# Reading a Minibinder Against RidA, Mutant by Mutant

The surface this binder covers on its target, the enamine deaminase RidA from an unclassified Syntrophus, is mostly one helix and the loop that follows it, with a strand edge alongside. The binder is a minibinder of 87 residues. Every structure and every verdict on binding here is computed; nothing has been measured in a laboratory.

Target sequence: MREERMKNKEIVFPKGSNESSIFGIRVSQAREWLFIGGTVPRDANNVVVGKKDIQKQMTHVFDNLRDILLEGGFTMNDLVQLNVYLTDESHRPAYFELSRKIFLNNPVAQTVLVVRGLNDPDVLVEVDGTACIT

Starting binder sequence: DDDDLDELDDQLDEIYNRVAILKGRARHGEDVDEEEVEELIQEVQDLMDEYDEAKDDDDDGDDDSAKNLFNKMLAVLEEILKQLEDQ

The target's helix offers acidic side chains, Asp63, Asp67 and Glu71, around the greasy Leu70. The loop runs through Gly73, Phe74 and Thr75, and the strand contributes Glu32.

The starting binder meets this surface with two helices. On helix 1, Tyr16 hydrogen-bonds to the target's backbone at Arg66 and Phe74 and packs on Leu70 and Thr75. Val19 rests on Leu70, Ala20 on Thr75, and Lys23 pairs with Glu71, while Arg27 and His28 both engage Glu32. On helix 3, Lys72 pairs with Asp67, and Met73 and Val76 pack on Leu70.

Each mutant below is compared with the baseline, the best design so far, which begins as the starting binder. Only a mutant predicted to do better replaces it.

## 1. Asparagine in place of Lys23

Does the mutant with asparagine in place of Lys23 weaken or strengthen the association of the binder with the target?

It does neither: predicted binding is about the same, and the baseline stays. On helix 1, Lys23 packs on the target's Glu71 and Gly73 and forms a salt bridge with Glu71. Asn23 gives up that charge pairing, but its side chain hydrogen-bonds to the target's backbone at Leu70 and Glu71. The new polar contacts probably make up for the lost charge.

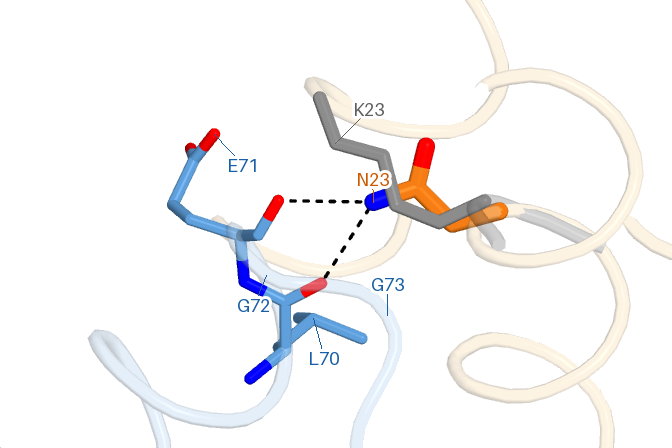
Asparagine in place of the binder's Lys23, with the old side chain in gray, the new one in orange and the target's Leu70, Glu71, Gly72 and Gly73 in blue. These views use one predicted model apiece and draw its polar contacts as dashes; the text goes by what most predictions agree on, which may be fewer bonds.

## 2. Valine in place of Ala20, with glutamine in place of Glu79

Does the mutant with valine in place of Ala20 and glutamine in place of Glu79 still hold onto the target as well as before?

No, it is predicted to hold on far less well, so the baseline stays. Ala20, on helix 1, packs on the target's Thr75; Glu79, on helix 3, has no steady partner. The mutant's modelled placement is too uncertain to read contacts from. Valine's extra bulk may crowd the loop, but the two mutations came together and neither can be blamed alone.

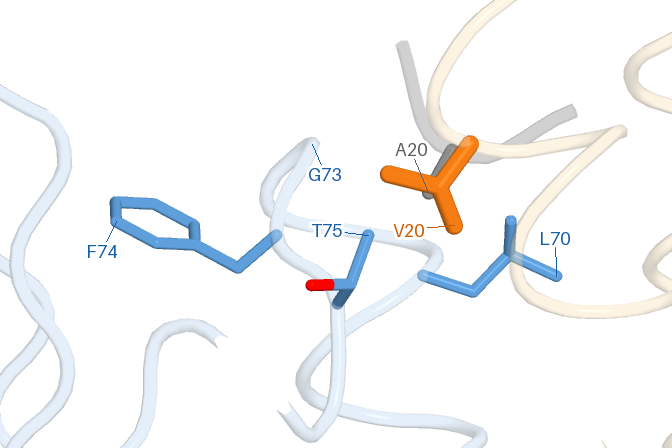
Valine in place of the binder's Ala20, beside the target's Leu70, Gly73, Phe74 and Thr75.

## 3. Tyrosine in place of Lys72

I hope you don't mind my asking, but does tyrosine in place of Lys72 reduce how well the binder holds onto the target?

Yes, the predicted hold is greatly reduced, and the baseline stays. Lys72, on helix 3, packs on the target's Asp67 and forms a salt bridge with it. Tyrosine is bulky and carries no positive charge to offer this acidic patch, which is a likely reason for the drop. No reliable pose remains to show where the ring goes.

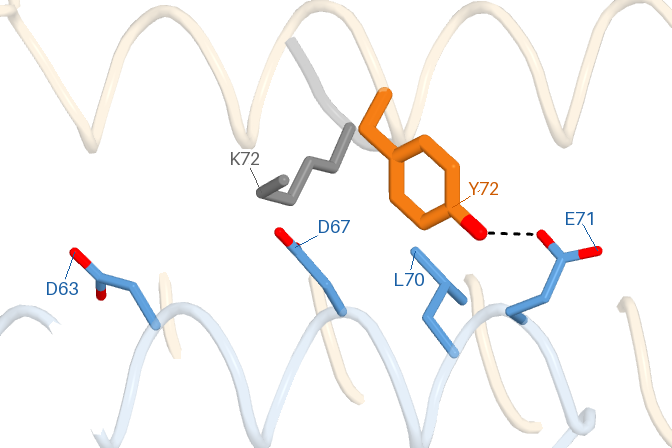
Tyrosine in place of the binder's Lys72, near the target's Asp63, Asp67, Leu70 and Glu71.

## 4. Lysine in place of Glu79

Classify the effect of lysine in place of Glu79 on binding to the target as increased, decreased, or unchanged.

Unchanged, by prediction, so the baseline stays. Glu79 sits towards the end of helix 3 without a steady contact on the target, and Lys79 finds none either. Reversing the charge could in principle suit nearby Glu71, but no lasting pairing appears in the model, which fits the flat result.

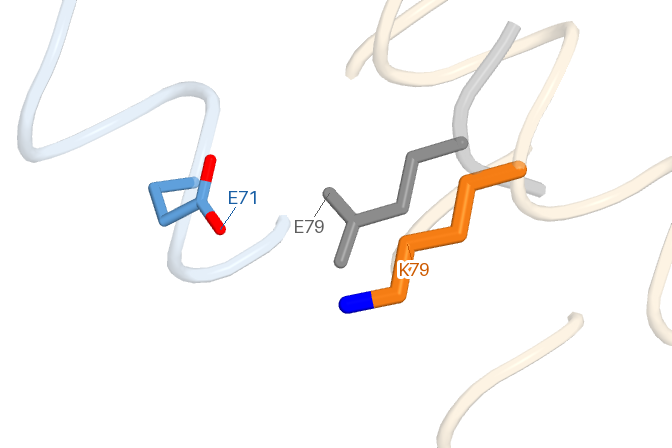
Lysine in place of the binder's Glu79, with the target's Glu71.

## 5. Asparagine in place of Ala20

Any binding penalty from asparagine in place of Ala20?

Yes, a large one is predicted, and the baseline stays. Ala20 is a small, nonpolar residue of helix 1 packed on the target's Thr75. Asparagine is larger and polar, and probably fits poorly where the helix runs close to the loop. The pose is again too uncertain to show which contacts fail.

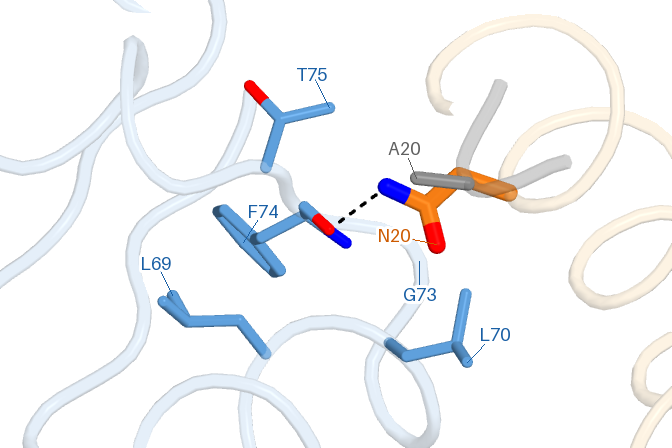
Asparagine in place of the binder's Ala20, near the target's Leu69, Leu70, Gly73, Phe74 and Thr75.

## 6. Serine in place of Lys23

Does the mutant with serine in place of Lys23 weaken or strengthen the association of the binder with the target?

It weakens it, by prediction, and the baseline stays. Lys23 packs on the target's Glu71 and Gly73 and pairs with Glu71's charge. Serine is uncharged, and shorter than both lysine and the asparagine tried earlier, so it may fall short of the partners they reach. With no dependable pose, that remains a guess.

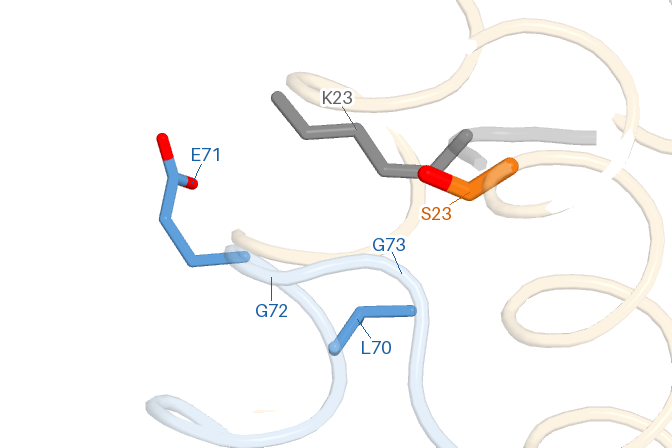
Serine in place of the binder's Lys23, near the target's Leu70, Glu71, Gly72 and Gly73.

## 7. Tryptophan in place of Tyr16

Does the mutant with tryptophan in place of Tyr16 still hold onto the target as well as before?

Yes, just as well, according to the prediction, though no better, so the baseline stays. Tyr16, on helix 1, hydrogen-bonds to the target's backbone at Arg66 and Phe74 and packs on Leu70 and Thr75. Trp16 loses those hydrogen bonds but packs on Arg66 and Leu70, while the binder's Ala20 now packs on Leu70 too. The broad aromatic surface probably compensates.

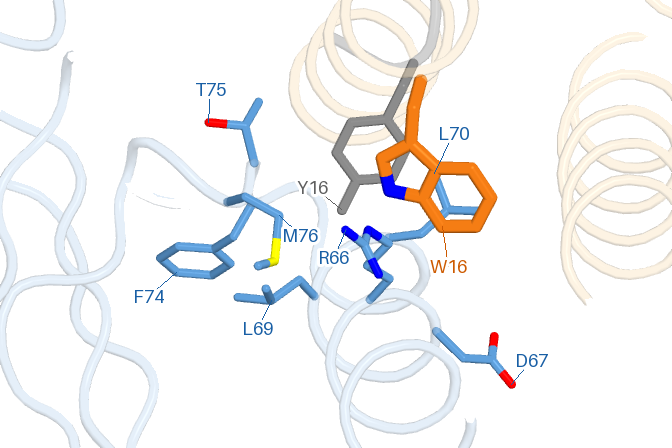
Tryptophan in place of the binder's Tyr16, among the target's Arg66, Asp67, Leu69, Leu70, Phe74, Thr75 and Met76.

## 8. Arginine in place of His28

I hope you don't mind my asking, but does arginine in place of His28 reduce how well the binder holds onto the target?

No, the predicted hold becomes firmer, and this mutant is the new baseline. His28, on helix 1, hydrogen-bonds to the target's Glu32. Arg28 packs on Glu32 and forms a salt bridge with it, despite sitting close to the like-charged Arg31. A full positive charge probably suits Glu32 better. The binder's Arg27 also gains a hydrogen bond to the backbone of Gly72.

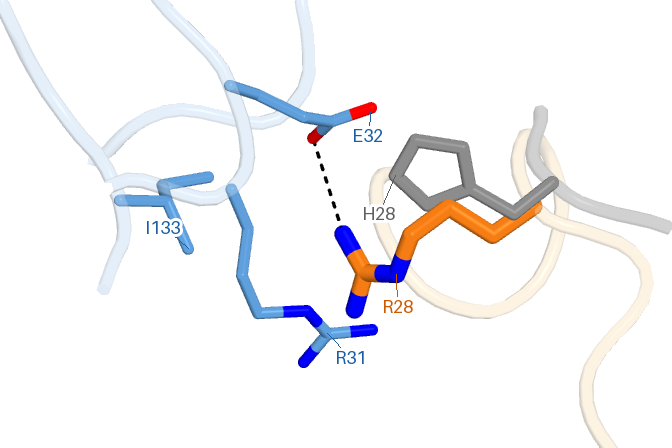
Arginine in place of the binder's His28, near the target's Arg31, Glu32 and Ile133.

## 9. Asparagine in place of Asp62

Classify the effect of asparagine in place of Asp62 on binding to the target as increased, decreased, or unchanged.

Unchanged, by prediction, so the Arg28 baseline stays. Asp62 lies in the loop before helix 3 and, in this baseline, only grazes the target's Lys56. Asn62 has no steady contact at all. Removing a negative charge that was doing little probably costs little.

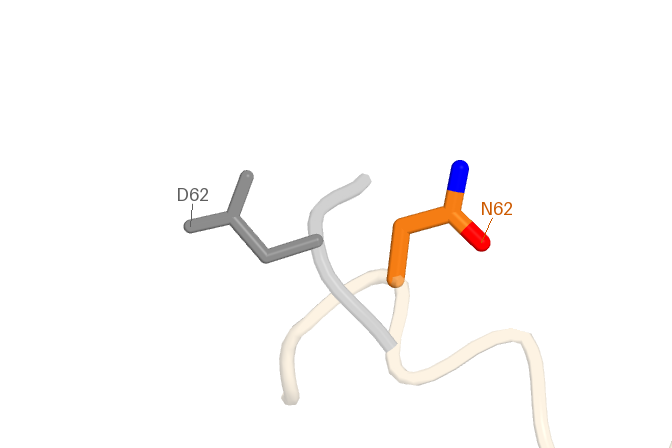
Asparagine in place of the binder's Asp62, with the old binder laid onto the new pose and no target residue close enough to be drawn.

## 10. Alanine in place of Val19

Any binding penalty from alanine in place of Val19?

None, and no bonus either, the prediction says; the baseline stays. Val19, on helix 1, packs on the target's Leu70, whereas the smaller Ala19 makes only slight contact with it. Arg27 also loses its salt bridge with Glu32 and its hydrogen bond to Gly72's backbone. The flat outcome suggests that none of these contacts is decisive here.

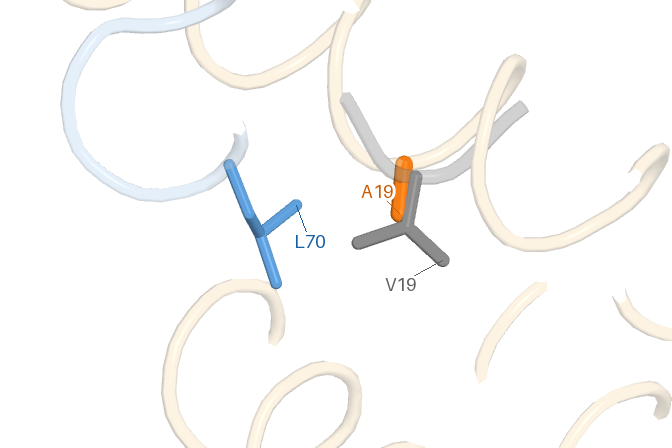
Alanine in place of the binder's Val19, beside the target's Leu70.

## 11. Leucine in place of Lys23

Does the mutant with leucine in place of Lys23 weaken or strengthen the association of the binder with the target?

It weakens it, by prediction, so the baseline stays. Leu23 still packs on the target's Glu71 and Gly73, as Lys23 does, but the salt bridge with Glu71 is gone. Leucine can neither pair with that charge nor hydrogen-bond as asparagine did, a likely reason for the loss. Nearby, Arg27 trades its salt bridge with Glu32 for contacts with Glu71's backbone and Gly72.

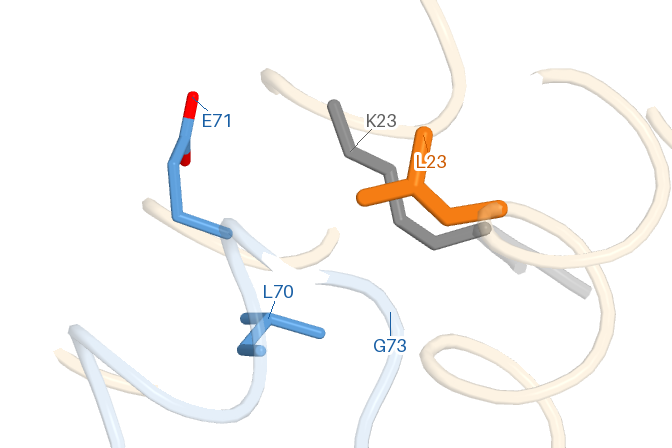
Leucine in place of the binder's Lys23, near the target's Leu70, Glu71 and Gly73.

## 12. Phenylalanine in place of Leu69, with glutamine in place of Met73

Does the mutant with phenylalanine in place of Leu69 and glutamine in place of Met73 still hold onto the target as well as before?

No, it is predicted to hold on less well, and the baseline stays. On helix 3, Leu69 lightly touches the target's Arg66 and Met73 lightly touches Leu70. Phe69 packs on Asp63, while Gln73 makes only slight contacts with Asp63, Arg66 and Asp67. Polar glutamine is a weaker match for Leu70, but the two mutations cannot be separated. Elsewhere, Arg27 and Ser65 lose polar contacts, though Asp13 gains a salt bridge with Arg66.

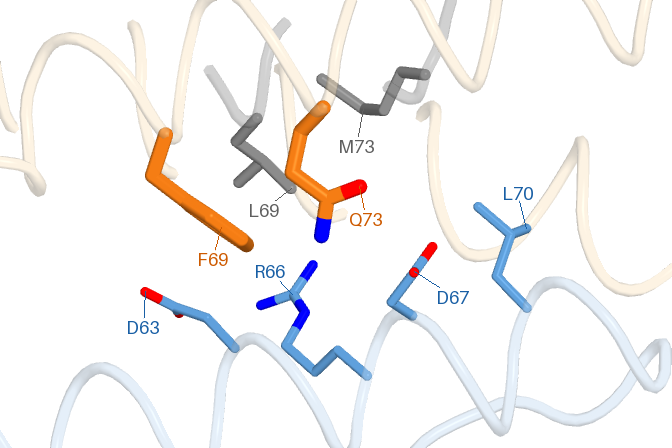
Glutamine in place of the binder's Met73 and phenylalanine in place of its Leu69, with the old binder laid onto the new pose, near the target's Asp63, Arg66, Asp67 and Leu70.

## 13. Asparagine in place of Arg28

I hope you don't mind my asking, but does asparagine in place of Arg28 reduce how well the binder holds onto the target?

No, the predicted hold is essentially unaffected, so the baseline keeps Arg28. The arginine's salt bridge with the target's Glu32 gives way to a hydrogen bond from Asn28 to the same residue. That bond may be enough to hold the position, though the contacts do not explain why asparagine keeps pace when the original histidine, also hydrogen-bonded to Glu32, did not.

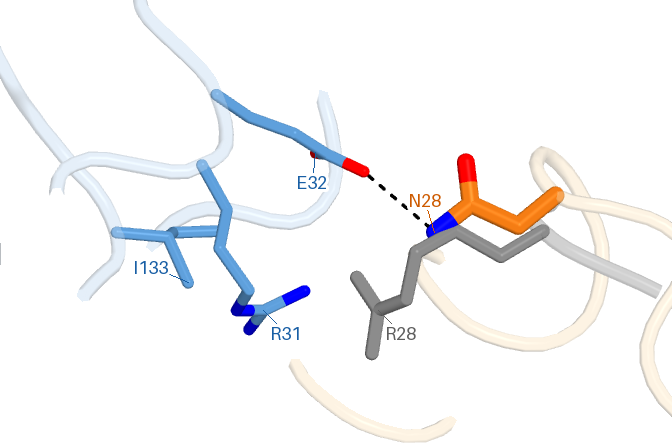
Asparagine in place of the binder's Arg28, near the target's Arg31, Glu32 and Ile133.

## 14. Serine in place of Tyr16

Classify the effect of serine in place of Tyr16 on binding to the target as increased, decreased, or unchanged.

Decreased, by prediction, and the baseline stays. Tyr16 hydrogen-bonds to the target's backbone at Arg66, Leu70 and Phe74, and packs on Arg66, Leu70 and Thr75. Ser16 keeps only a faint touch on Leu70. Losing the large aromatic surface, which tryptophan preserved, probably matters most. New contacts from Asp13, Ala20 and Lys72 do not make up the difference.

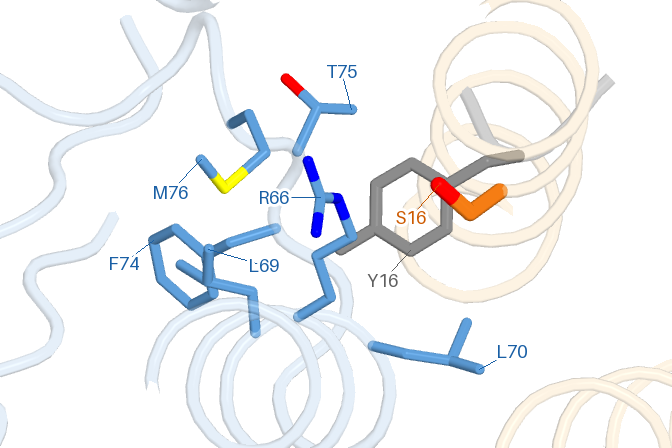
Serine in place of the binder's Tyr16, among the target's Arg66, Leu69, Leu70, Phe74, Thr75 and Met76.

## 15. Glutamate in place of Arg28

Any binding penalty from glutamate in place of Arg28?

Yes, a penalty is predicted, so the baseline stays. Arg28 pairs with the target's Glu32 and tolerates Arg31 nearby. Glu28 reverses the arrangement, pairing with Arg31 but placing a like charge close to Glu32. Repulsion from Glu32 probably outweighs the new salt bridge.

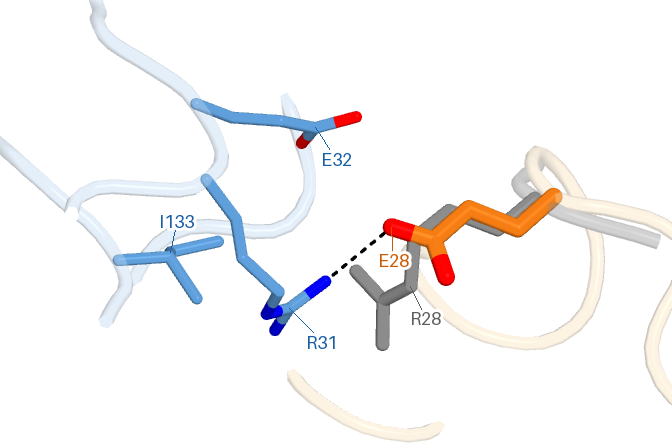
Glutamate in place of the binder's Arg28, near the target's Arg31, Glu32 and Ile133.

## 16. Leucine in place of Arg27

Does the mutant with leucine in place of Arg27 weaken or strengthen the association of the binder with the target?

It strengthens it, by prediction, and becomes the new baseline, carrying Leu27 and Arg28. Arg27, on helix 1, has a salt bridge with the target's Glu32 and a hydrogen bond to Gly72's backbone. Leu27 gives up both and packs on Gly72. Nonpolar packing may suit this spot better, though the contacts alone do not fully explain the gain.

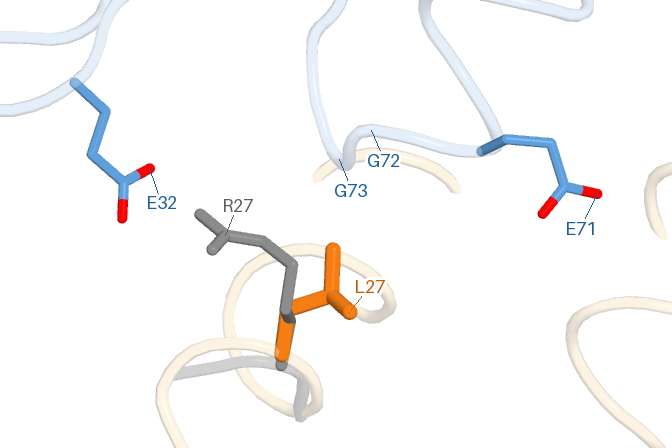
Leucine in place of the binder's Arg27, near the target's Glu32, Glu71, Gly72 and Gly73.

## 17. Arginine in place of Asn68

Does the mutant with arginine in place of Asn68 still hold onto the target as well as before?

Yes, and even better, according to the prediction, so Arg68 joins the baseline. Asn68, on helix 3, has no steady contact. Arg68 packs on the target's Asp63 and Asn64, hydrogen-bonds to Asn64 and forms a salt bridge with Asp67. Its positive charge probably suits this acidic helix. Lys72 shifts its salt bridge from Asp67 to Glu71, while Tyr16 loses its contacts with Arg66.

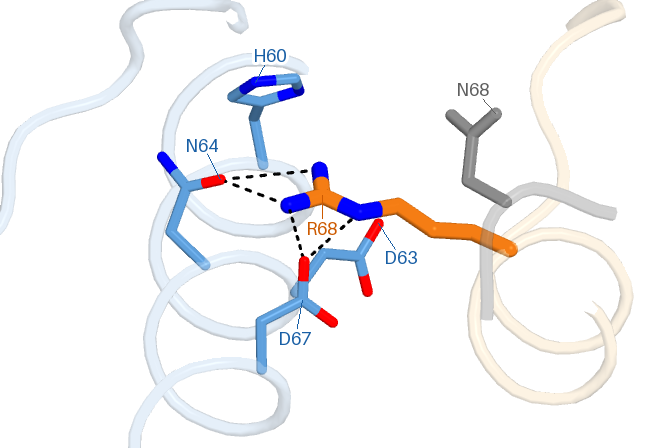
Arginine in place of the binder's Asn68, near the target's His60, Asp63, Asn64 and Asp67.

## 18. Glycine in place of Ala20, with arginine in place of Glu79

I hope you don't mind my asking, but do glycine in place of Ala20 and arginine in place of Glu79 reduce how well the binder holds onto the target?

No, the predicted hold becomes firmer, and both mutations enter the baseline. Gly20 keeps the same light contacts as Ala20, with the target's Leu70, Gly73, Phe74 and Thr75. Arg79 gains a salt bridge with Glu71, where Glu79 had no steady partner. Tyr16 recovers its contacts with Arg66, while Lys23 loses its salt bridge with Glu71. The new charge pairing is a plausible contributor, but the mutations were not tested apart.

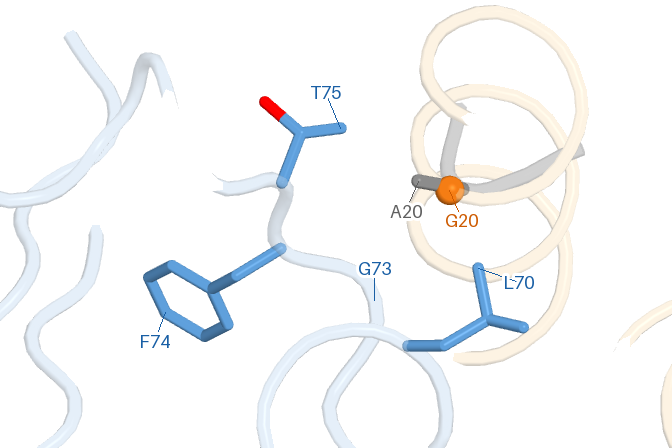
Glycine in place of the binder's Ala20, near the target's Leu70, Gly73, Phe74 and Thr75.

## The final design

This last mutant is the overall best, predicted to bind far better than the starting binder. It carries Gly20, Leu27, Arg28, Arg68 and Arg79.

Final binder sequence: DDDDLDELDDQLDEIYNRVGILKGRALRGEDVDEEEVEELIQEVQDLMDEYDEAKDDDDDGDDDSAKRLFNKMLAVLERILKQLEDQ

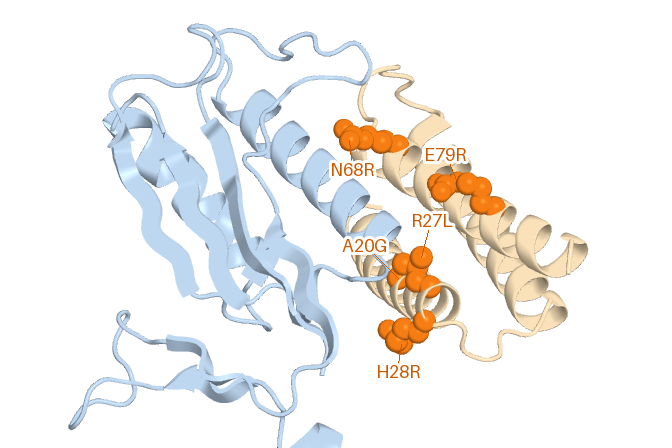
The whole final complex, with the target in pale blue, the binder in pale orange, and the side chains that differ from the start as orange spheres.

## What this target wants from a binder

The predictions favor a binder that brings positive charge to the target's acidic helix and keeps helix 1 slim where it meets the loop.

On helix 3, position 72 favors lysine over tyrosine, and position 68 favors arginine, which reaches Asp63, Asn64 and Asp67. Arginine at 79 can pair with Glu71, but its benefit is unproven because it arrived with Gly20; lysine there changed nothing in the original design. Leu69 and Met73 are best left alone, though only their joint replacement was tried.

On helix 1, position 16 favors a large aromatic, tyrosine or tryptophan, over serine. Position 20 calls for something small: asparagine fared very badly, valine did too alongside another mutation, and glycine appeared only in a favorable pair. Position 23 accepts lysine or asparagine, but not serine or leucine. Position 27 favors leucine against Gly72. At 28, arginine or asparagine can engage Glu32, while glutamate is best avoided. Val19 tolerates trimming to alanine, and Asp62, in the loop, appears to matter little.